# Mutations in a minibinder against a Bacteroidales ArsR-type domain

The target is an HTH ArsR-type domain-containing protein from Bacteroidales.

Target sequence: MDKNTKAIRTIDLVKKERQVPAAVKEELKQFNRMKRAIRQALEEGALTIPELAEKLNIGKDEATFYIMSLRKYGLVTAGEQDEMDEYFYYHLKK

Starting minibinder: SDEEFVAELERQLEEEAKKKGVPEELAESQKKLAVRSLRRILKKAGKNPEKKERKFKIFSKPMKFLLGNPELSKEFVRQFEKQ

In silico complex, binder last:
Amino acid sequence: MDKNTKAIRTIDLVKKERQVPAAVKEELKQFNRMKRAIRQALEEGALTIPELAEKLNIGKDEATFYIMSLRKYGLVTAGEQDEMDEYFYYHLKK
Amino acid sequence: SDEEFVAELERQLEEEAKKKGVPEELAESQKKLAVRSLRRILKKAGKNPEKKERKFKIFSKPMKFLLGNPELSKEFVRQFEKQ
């Protein structure tokens, strides 16, 4: 019994399992583009979530989620609240 | 009903906690935070079932994403409830 007959071709199984549906791949690309745009906007100065949403022309719900993602990765910090004590100013973490 | 949304949120967070391997004590604490916040959000939506469903969907996904991170979950809830 030779080596190839006895062994399962593990690499072929891994490649098959790594396939991701096209819709999921596109969603990930959009997510990453938006995270990059938010980081670039924050390079100009700290922004609240409503300010970020307006600047990027996205919904406040989307902006909130993107900011929390960047917070989770340690790329953004929450600073002081605005004049109305409603929203944090978010800063790029150096 | 509001209780149906709450039950579904609890189910989703319990499932996500098991998937991510979040310790039970932490998962329970974050689940309680999420449920308390969702009840307030649904109460503010009044008697509009379409608005309640929209609020549930846009609230539940981030809460699952942040499960295991109590500080960010609290921050998200604070920011989300201002909207």

All structures and binding effects described here are computed, and none has been tested experimentally.

## I58K

I58K is predicted to diminish binding sharply. Ile58, in binder helix 3, packs against the target's Asp61. Lysine could in principle pair with that carboxylate, but the mutant has no reliable bound pose, suggesting that the branched, nonpolar side chain matters more than the added charge.

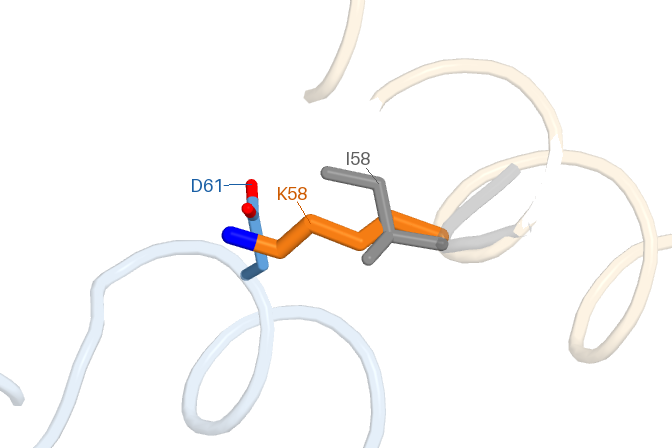
I58K overlaid on the parent pose beside target Asp61, with the old side chain in gray, the new in orange and target residues in blue. Here and below, any dashes link polar atoms that lie close in one sampled model; only those that persist from model to model count as bonds in the text.

## F65H

With F65H, the modelled interaction gets much weaker. The binder's Phe65, in helix 3, rests against the target's Phe65, Ser69 and Lys72, and forms a backbone hydrogen bond to Lys72. The mutant cannot be placed with confidence. Histidine is still aromatic, but probably too small and polar for this patch.

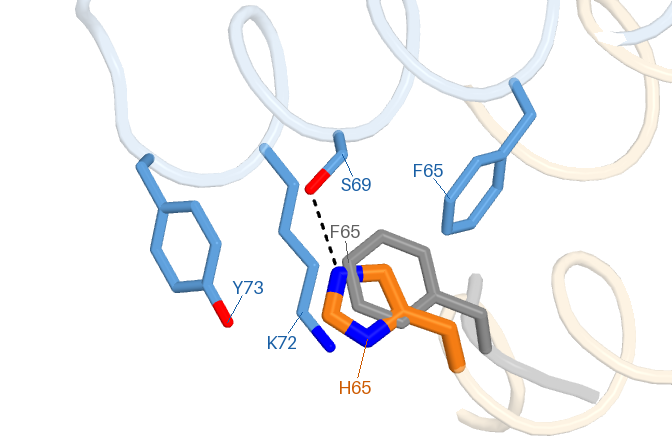
F65H with target Phe65, Ser69, Lys72 and Tyr73.

## E75D

A large loss of predicted binding follows E75D. Glu75, in binder helix 4, forms a salt bridge with target Arg71, hydrogen bonds to Tyr90 and lies against Met68, Phe88 and Tyr90. No dependable pose emerges with aspartate, which keeps the charge but, one methylene shorter, probably cannot reach all these partners.

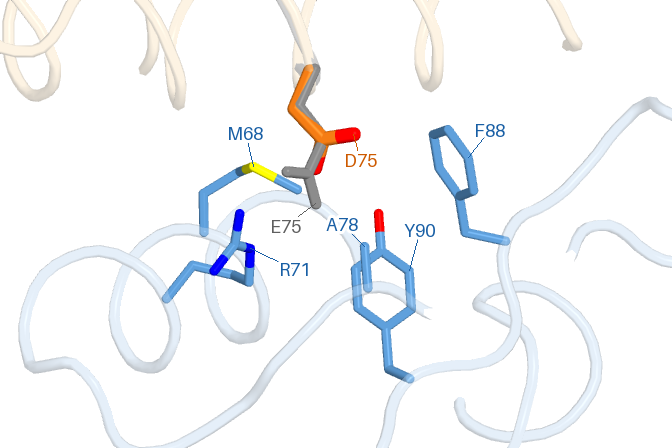
E75D overlaid on the parent pose, with target Met68, Arg71, Ala78, Phe88 and Tyr90.

## F65N

F65N makes the modelled interaction far weaker. The binder loses the ring that covers target Phe65, Ser69 and Lys72, and its placement becomes uncertain. Asparagine's small amide, like histidine, appears unable to replace a broad hydrophobic surface.

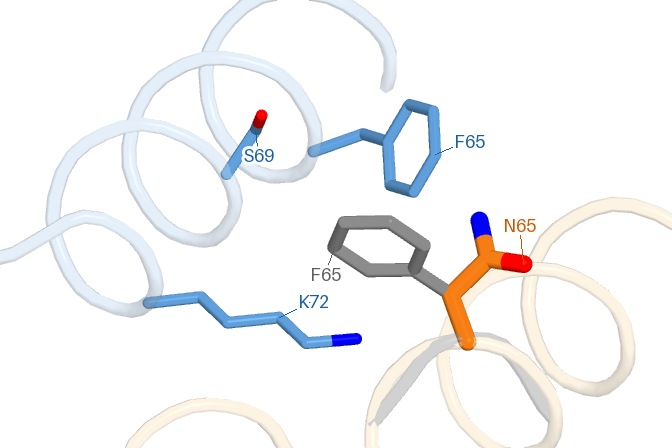
F65N overlaid on the parent pose, with target Phe65, Ser69 and Lys72.

## K82A

K82A is predicted to boost binding, and this mutant becomes the parent sequence. Lys82, at the end of binder helix 4, contacts target Glu86 and Tyr87. Alanine gives up Glu86 but keeps both the packing and the backbone hydrogen bond with Tyr87. The long, flexible side chain thus seems dispensable, and alanine may steady the helix end.

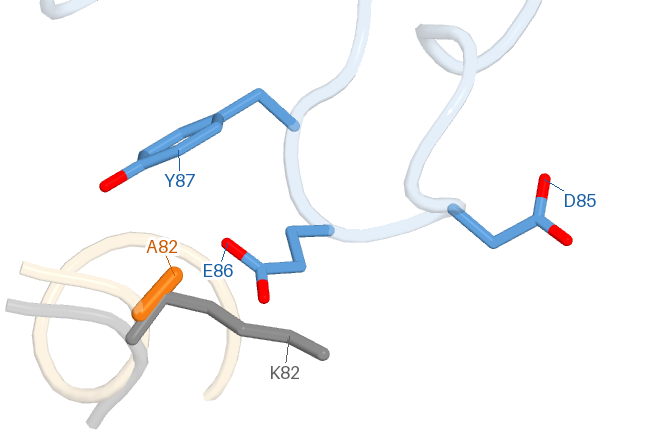
K82A with target Asp85, Glu86 and Tyr87.

## F65D/E75M

Together, F65D/E75M greatly diminish predicted binding, leaving no credible pose. Aspartate puts a charge where the binder's ring meets target Ser69, Lys72 and Tyr73. Methionine can offer neither Glu75's salt bridge to target Arg71 nor a comparable hydrogen bond to Tyr90. Either mutation could be responsible.

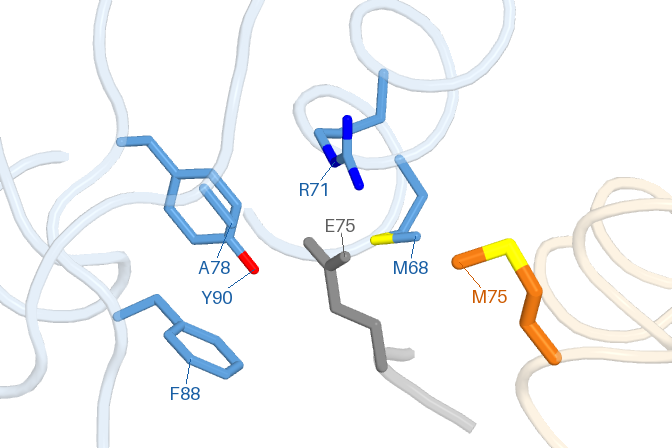
E75M overlaid on the parent pose, with target Met68, Arg71, Ala78, Phe88 and Tyr90.

## Q79H

The modelled interaction gets much weaker with Q79H. In the parent sequence, Gln79 of helix 4 sits against target Ile49, Tyr87 and Phe88 and hydrogen bonds to the backbone of Glu86 and Phe88. The mutant's binding mode is unresolved. A rigid imidazole probably cannot reproduce the geometry of glutamine's amide.

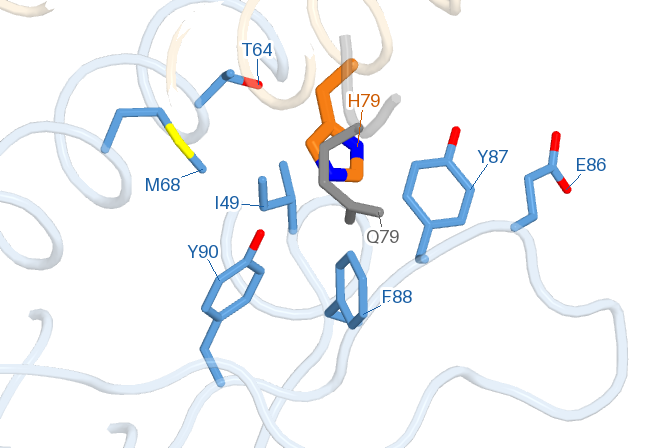
Q79H with target Ile49, Thr64, Met68, Glu86, Tyr87, Phe88 and Tyr90.

## Q79Y

Q79Y is expected to diminish binding severely, and gives no trustworthy pose. Tyrosine offers more surface to target Ile49 and Tyr87, but lacks the amide that engages the target backbone. The site appears to need that polar fit more than extra bulk.

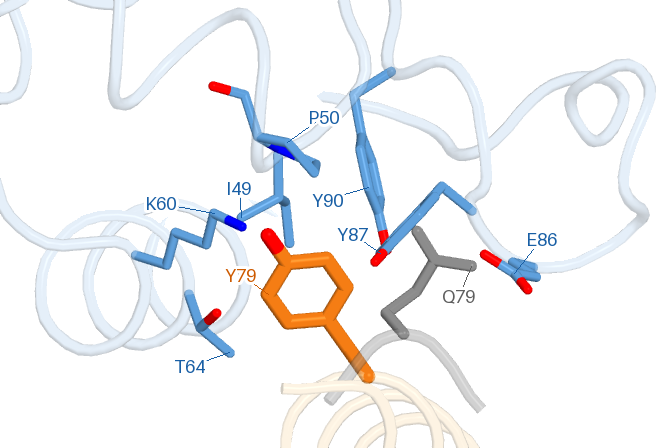
Q79Y with target Ile49, Pro50, Lys60, Thr64, Glu86, Tyr87 and Tyr90.

## L72W

Predicted binding falls steeply with L72W. Leu72, in binder helix 4, nestles against target Met68, Arg71 and Lys72, whose long side chains offer nonpolar surface. The mutant does not dock convincingly, possibly because the indole is too large for this space.

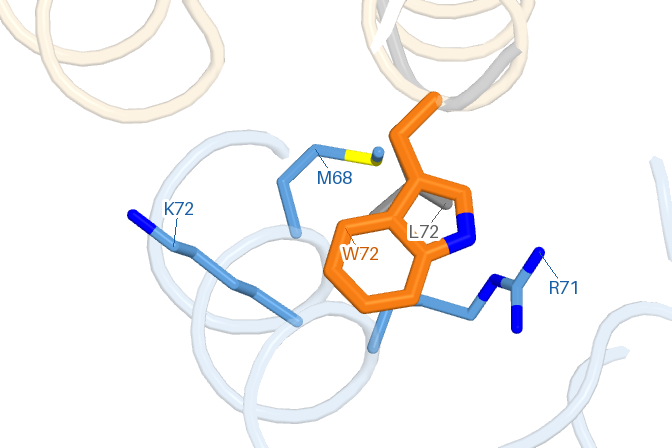
L72W overlaid on the parent pose, with target Met68, Arg71 and Lys72.

## Q83M

Q83M weakens the modelled interaction. The binder's terminal Gln83 contacts target Lys60 and hydrogen bonds to Thr64 and the backbone of Asp61. Methionine lies against Lys60 and Thr64 but loses the hydrogen bonds, and nonpolar contact apparently does not compensate.

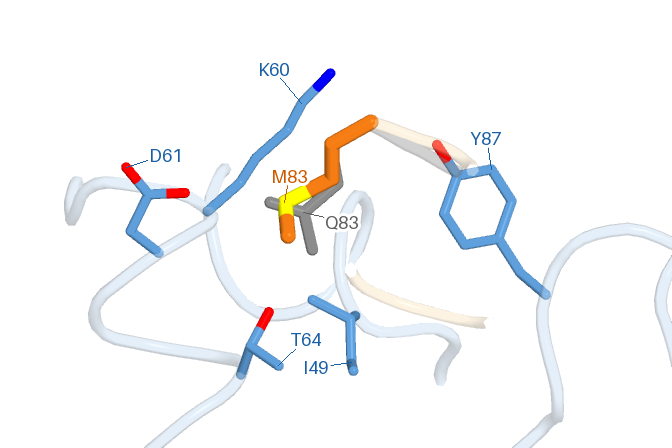
Q83M with target Ile49, Lys60, Asp61, Thr64 and Tyr87.

## F5Y/R78Q

The modelled interaction gets stronger with F5Y/R78Q, and both mutations enter the parent sequence. Position 5, in binder helix 1, has no persistent target contact before or after. In helix 4, Arg78 hydrogen bonds to the backbone of target Asp85, whereas Gln78 only grazes Gln81, Glu86 and Phe88. These contacts do not explain the gain, and neither mutation can be credited alone.

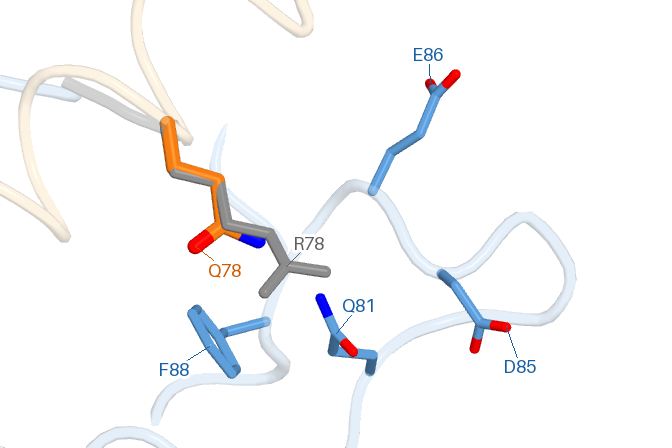
R78Q with target Gln81, Asp85, Glu86 and Phe88.

## L72F

L72F is predicted to diminish binding. Phenylalanine keeps leucine's contacts with target Met68, Arg71 and Lys72, and a salt bridge even appears between binder Arg54 and target Asp61. The contacts alone do not account for the loss, although the tryptophan mutant also suggests that aromatic rings fit here less well than leucine.

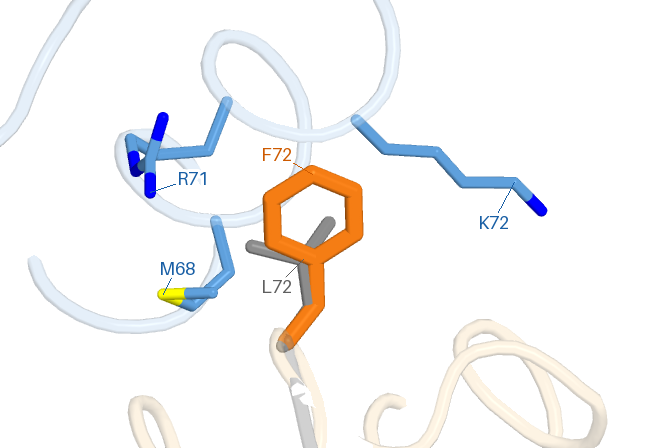
L72F with target Met68, Arg71 and Lys72.

## P62G

P62G boosts predicted binding and is carried into the parent sequence. Pro62, in binder helix 3, packs against target Phe65, which glycine hardly reaches. Elsewhere, binder Arg54 gains salt bridges to target Asp61 and Glu62 and lies against Glu62. Removing the rigid proline may let the helix settle closer to this acidic pair.

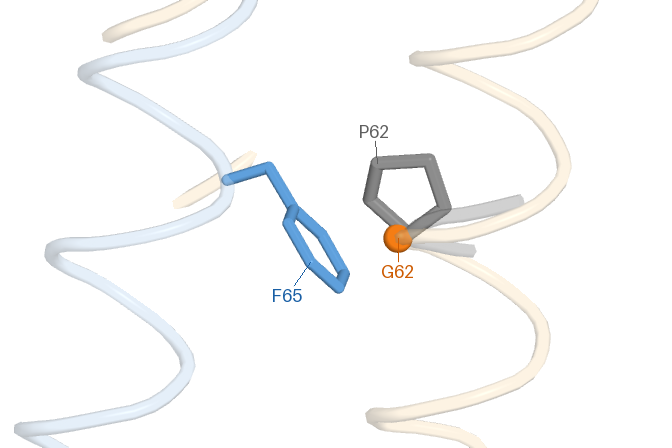
P62G with target Phe65.

## R54N/F80Y

R54N/F80Y leaves the modelled interaction essentially unchanged, so the parent sequence is retained. Asn54 loses arginine's salt bridges to target Asp61 and Glu62. Tyr80, in binder helix 4, keeps phenylalanine's packing on Asp61 and Thr64 and adds a hydrogen bond to Asp61. Binder Lys55 and Ile58 gain contacts with Asp61 and Glu62, respectively, while Gln83 loses its hydrogen bond to the target's Lys60 backbone. Gains and losses may cancel.

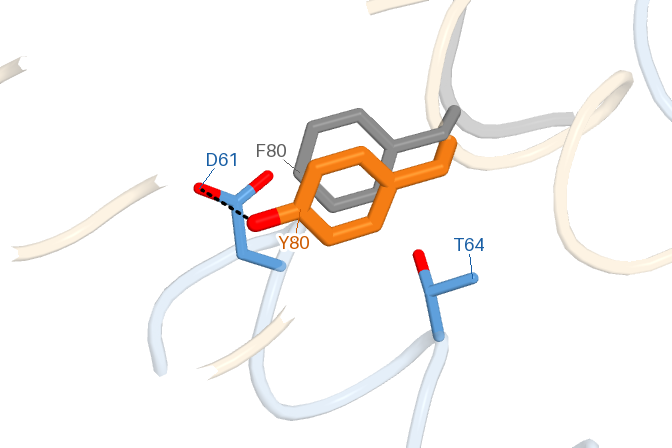
F80Y with target Asp61 and Thr64.

## I58R/E75D

I58R/E75D is predicted to diminish binding greatly. Arg58 forms salt bridges with target Asp61 and Glu62, while binder Arg54 loses Glu62. Asp75 keeps target Arg71 and Met68 but loses Phe88 and Tyr90, and binder Leu72 parts from Met68. E75D alone was already damaging in an earlier parent sequence, so it may explain the loss; the separate effect of I58R is unknown.

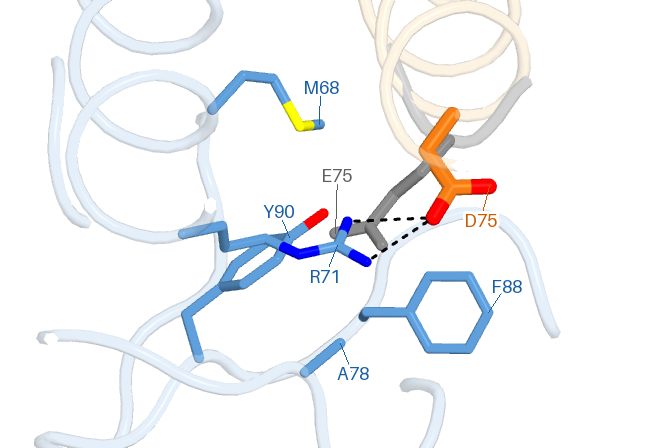
E75D with target Met68, Arg71, Ala78, Phe88 and Tyr90.

## Q79V/F80Y

With Q79V/F80Y, the modelled interaction gets far weaker. Val79 contacts target Ile49 and Thr64 but gives up Tyr87, Phe88 and the hydrogen bonds to the target backbone. Tyr80 packs on Asp61 and Thr64 as phenylalanine does, and binder Arg54 loses its salt bridges. Valine is the likelier cause, since the other replacements of Gln79 also fare badly and F80Y is tolerated alongside R54N.

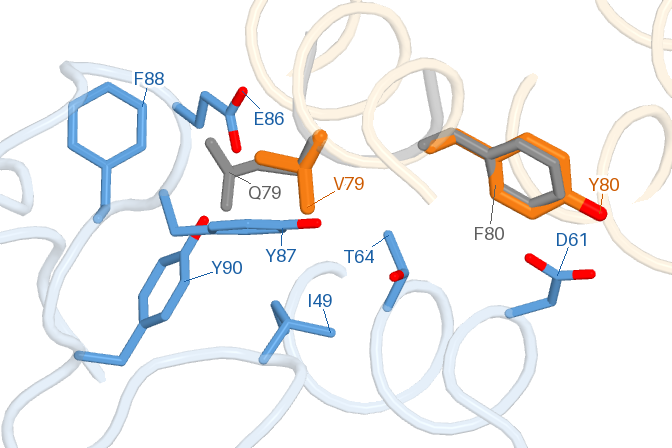
Q79V/F80Y with target Ile49, Asp61, Thr64, Glu86, Tyr87, Phe88 and Tyr90.

## E75K

E75K causes a large drop in predicted binding. Lysine retains only the contact with target Met68, losing Arg71, Phe88 and Tyr90, and its charge probably repels Arg71. The surrounding interface shifts too. Binder Phe65 separates from target Phe65, and binder Leu66 and Leu72 leave Met68. New contacts from binder Phe76 to target Phe65 and from Gln79 to Met68 evidently do not make up the difference.

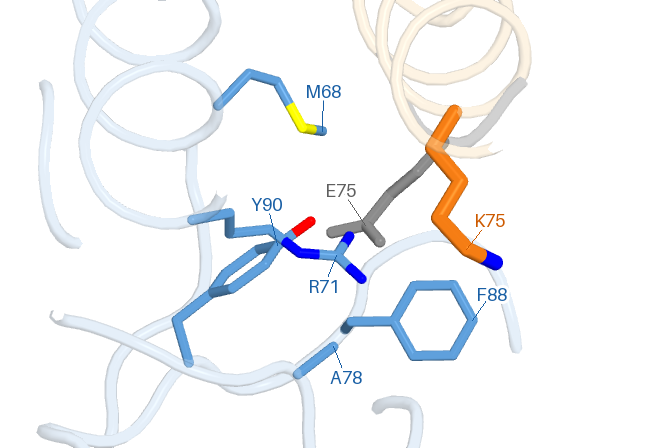
E75K with target Met68, Arg71, Ala78, Phe88 and Tyr90.

## The best design and the target's preferences

The best design carries F5Y/P62G/R78Q/K82A. Its interface is modelled with confidence, and it is predicted to bind far more strongly than the starting minibinder.

Final sequence: SDEEYVAELERQLEEEAKKKGVPEELAESQKKLAVRSLRRILKKAGKNPEKKERKFKIFSKGMKFLLGNPELSKEFVQQFEAQ

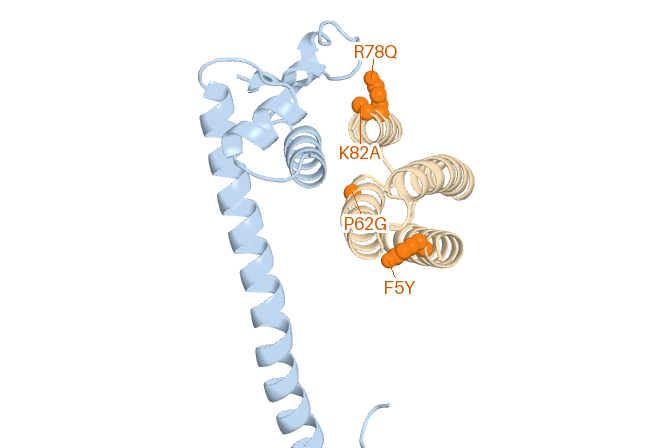
The final complex, with the target in pale blue, the binder in pale orange and side chains that differ from the start as orange spheres.

The predictions favor a hydrophobic center on binder helices 3 and 4. Phenylalanine at binder position 65 covers target Phe65, Ser69, Lys72 and Tyr73, and leucine at 72 fits against Met68, Arg71 and Lys72. Binder Leu66 and Phe76 also pack on Met68, although neither was varied.

Around this center, the models favor polar side chains of the right reach: glutamate at 75 for target Arg71 and Tyr90, glutamine at 79 for the backbone of Glu86 and Phe88, and glutamine at 83 for Thr64 and the nearby backbone. Target Asp61 is met by binder Ile58, Phe80, Arg54 and Lys55, though the Arg54 salt bridges can be given up without net predicted cost when F80Y is present. Small residues are preferred at binder positions 62 and 82, where glycine and alanine improve on proline and lysine.

The predictions argue against smaller polar residues at binder position 65, aromatic rings at 72, lysine at 58, a shorter or positively charged side chain at 75, and loss of the amide at 79 or 83.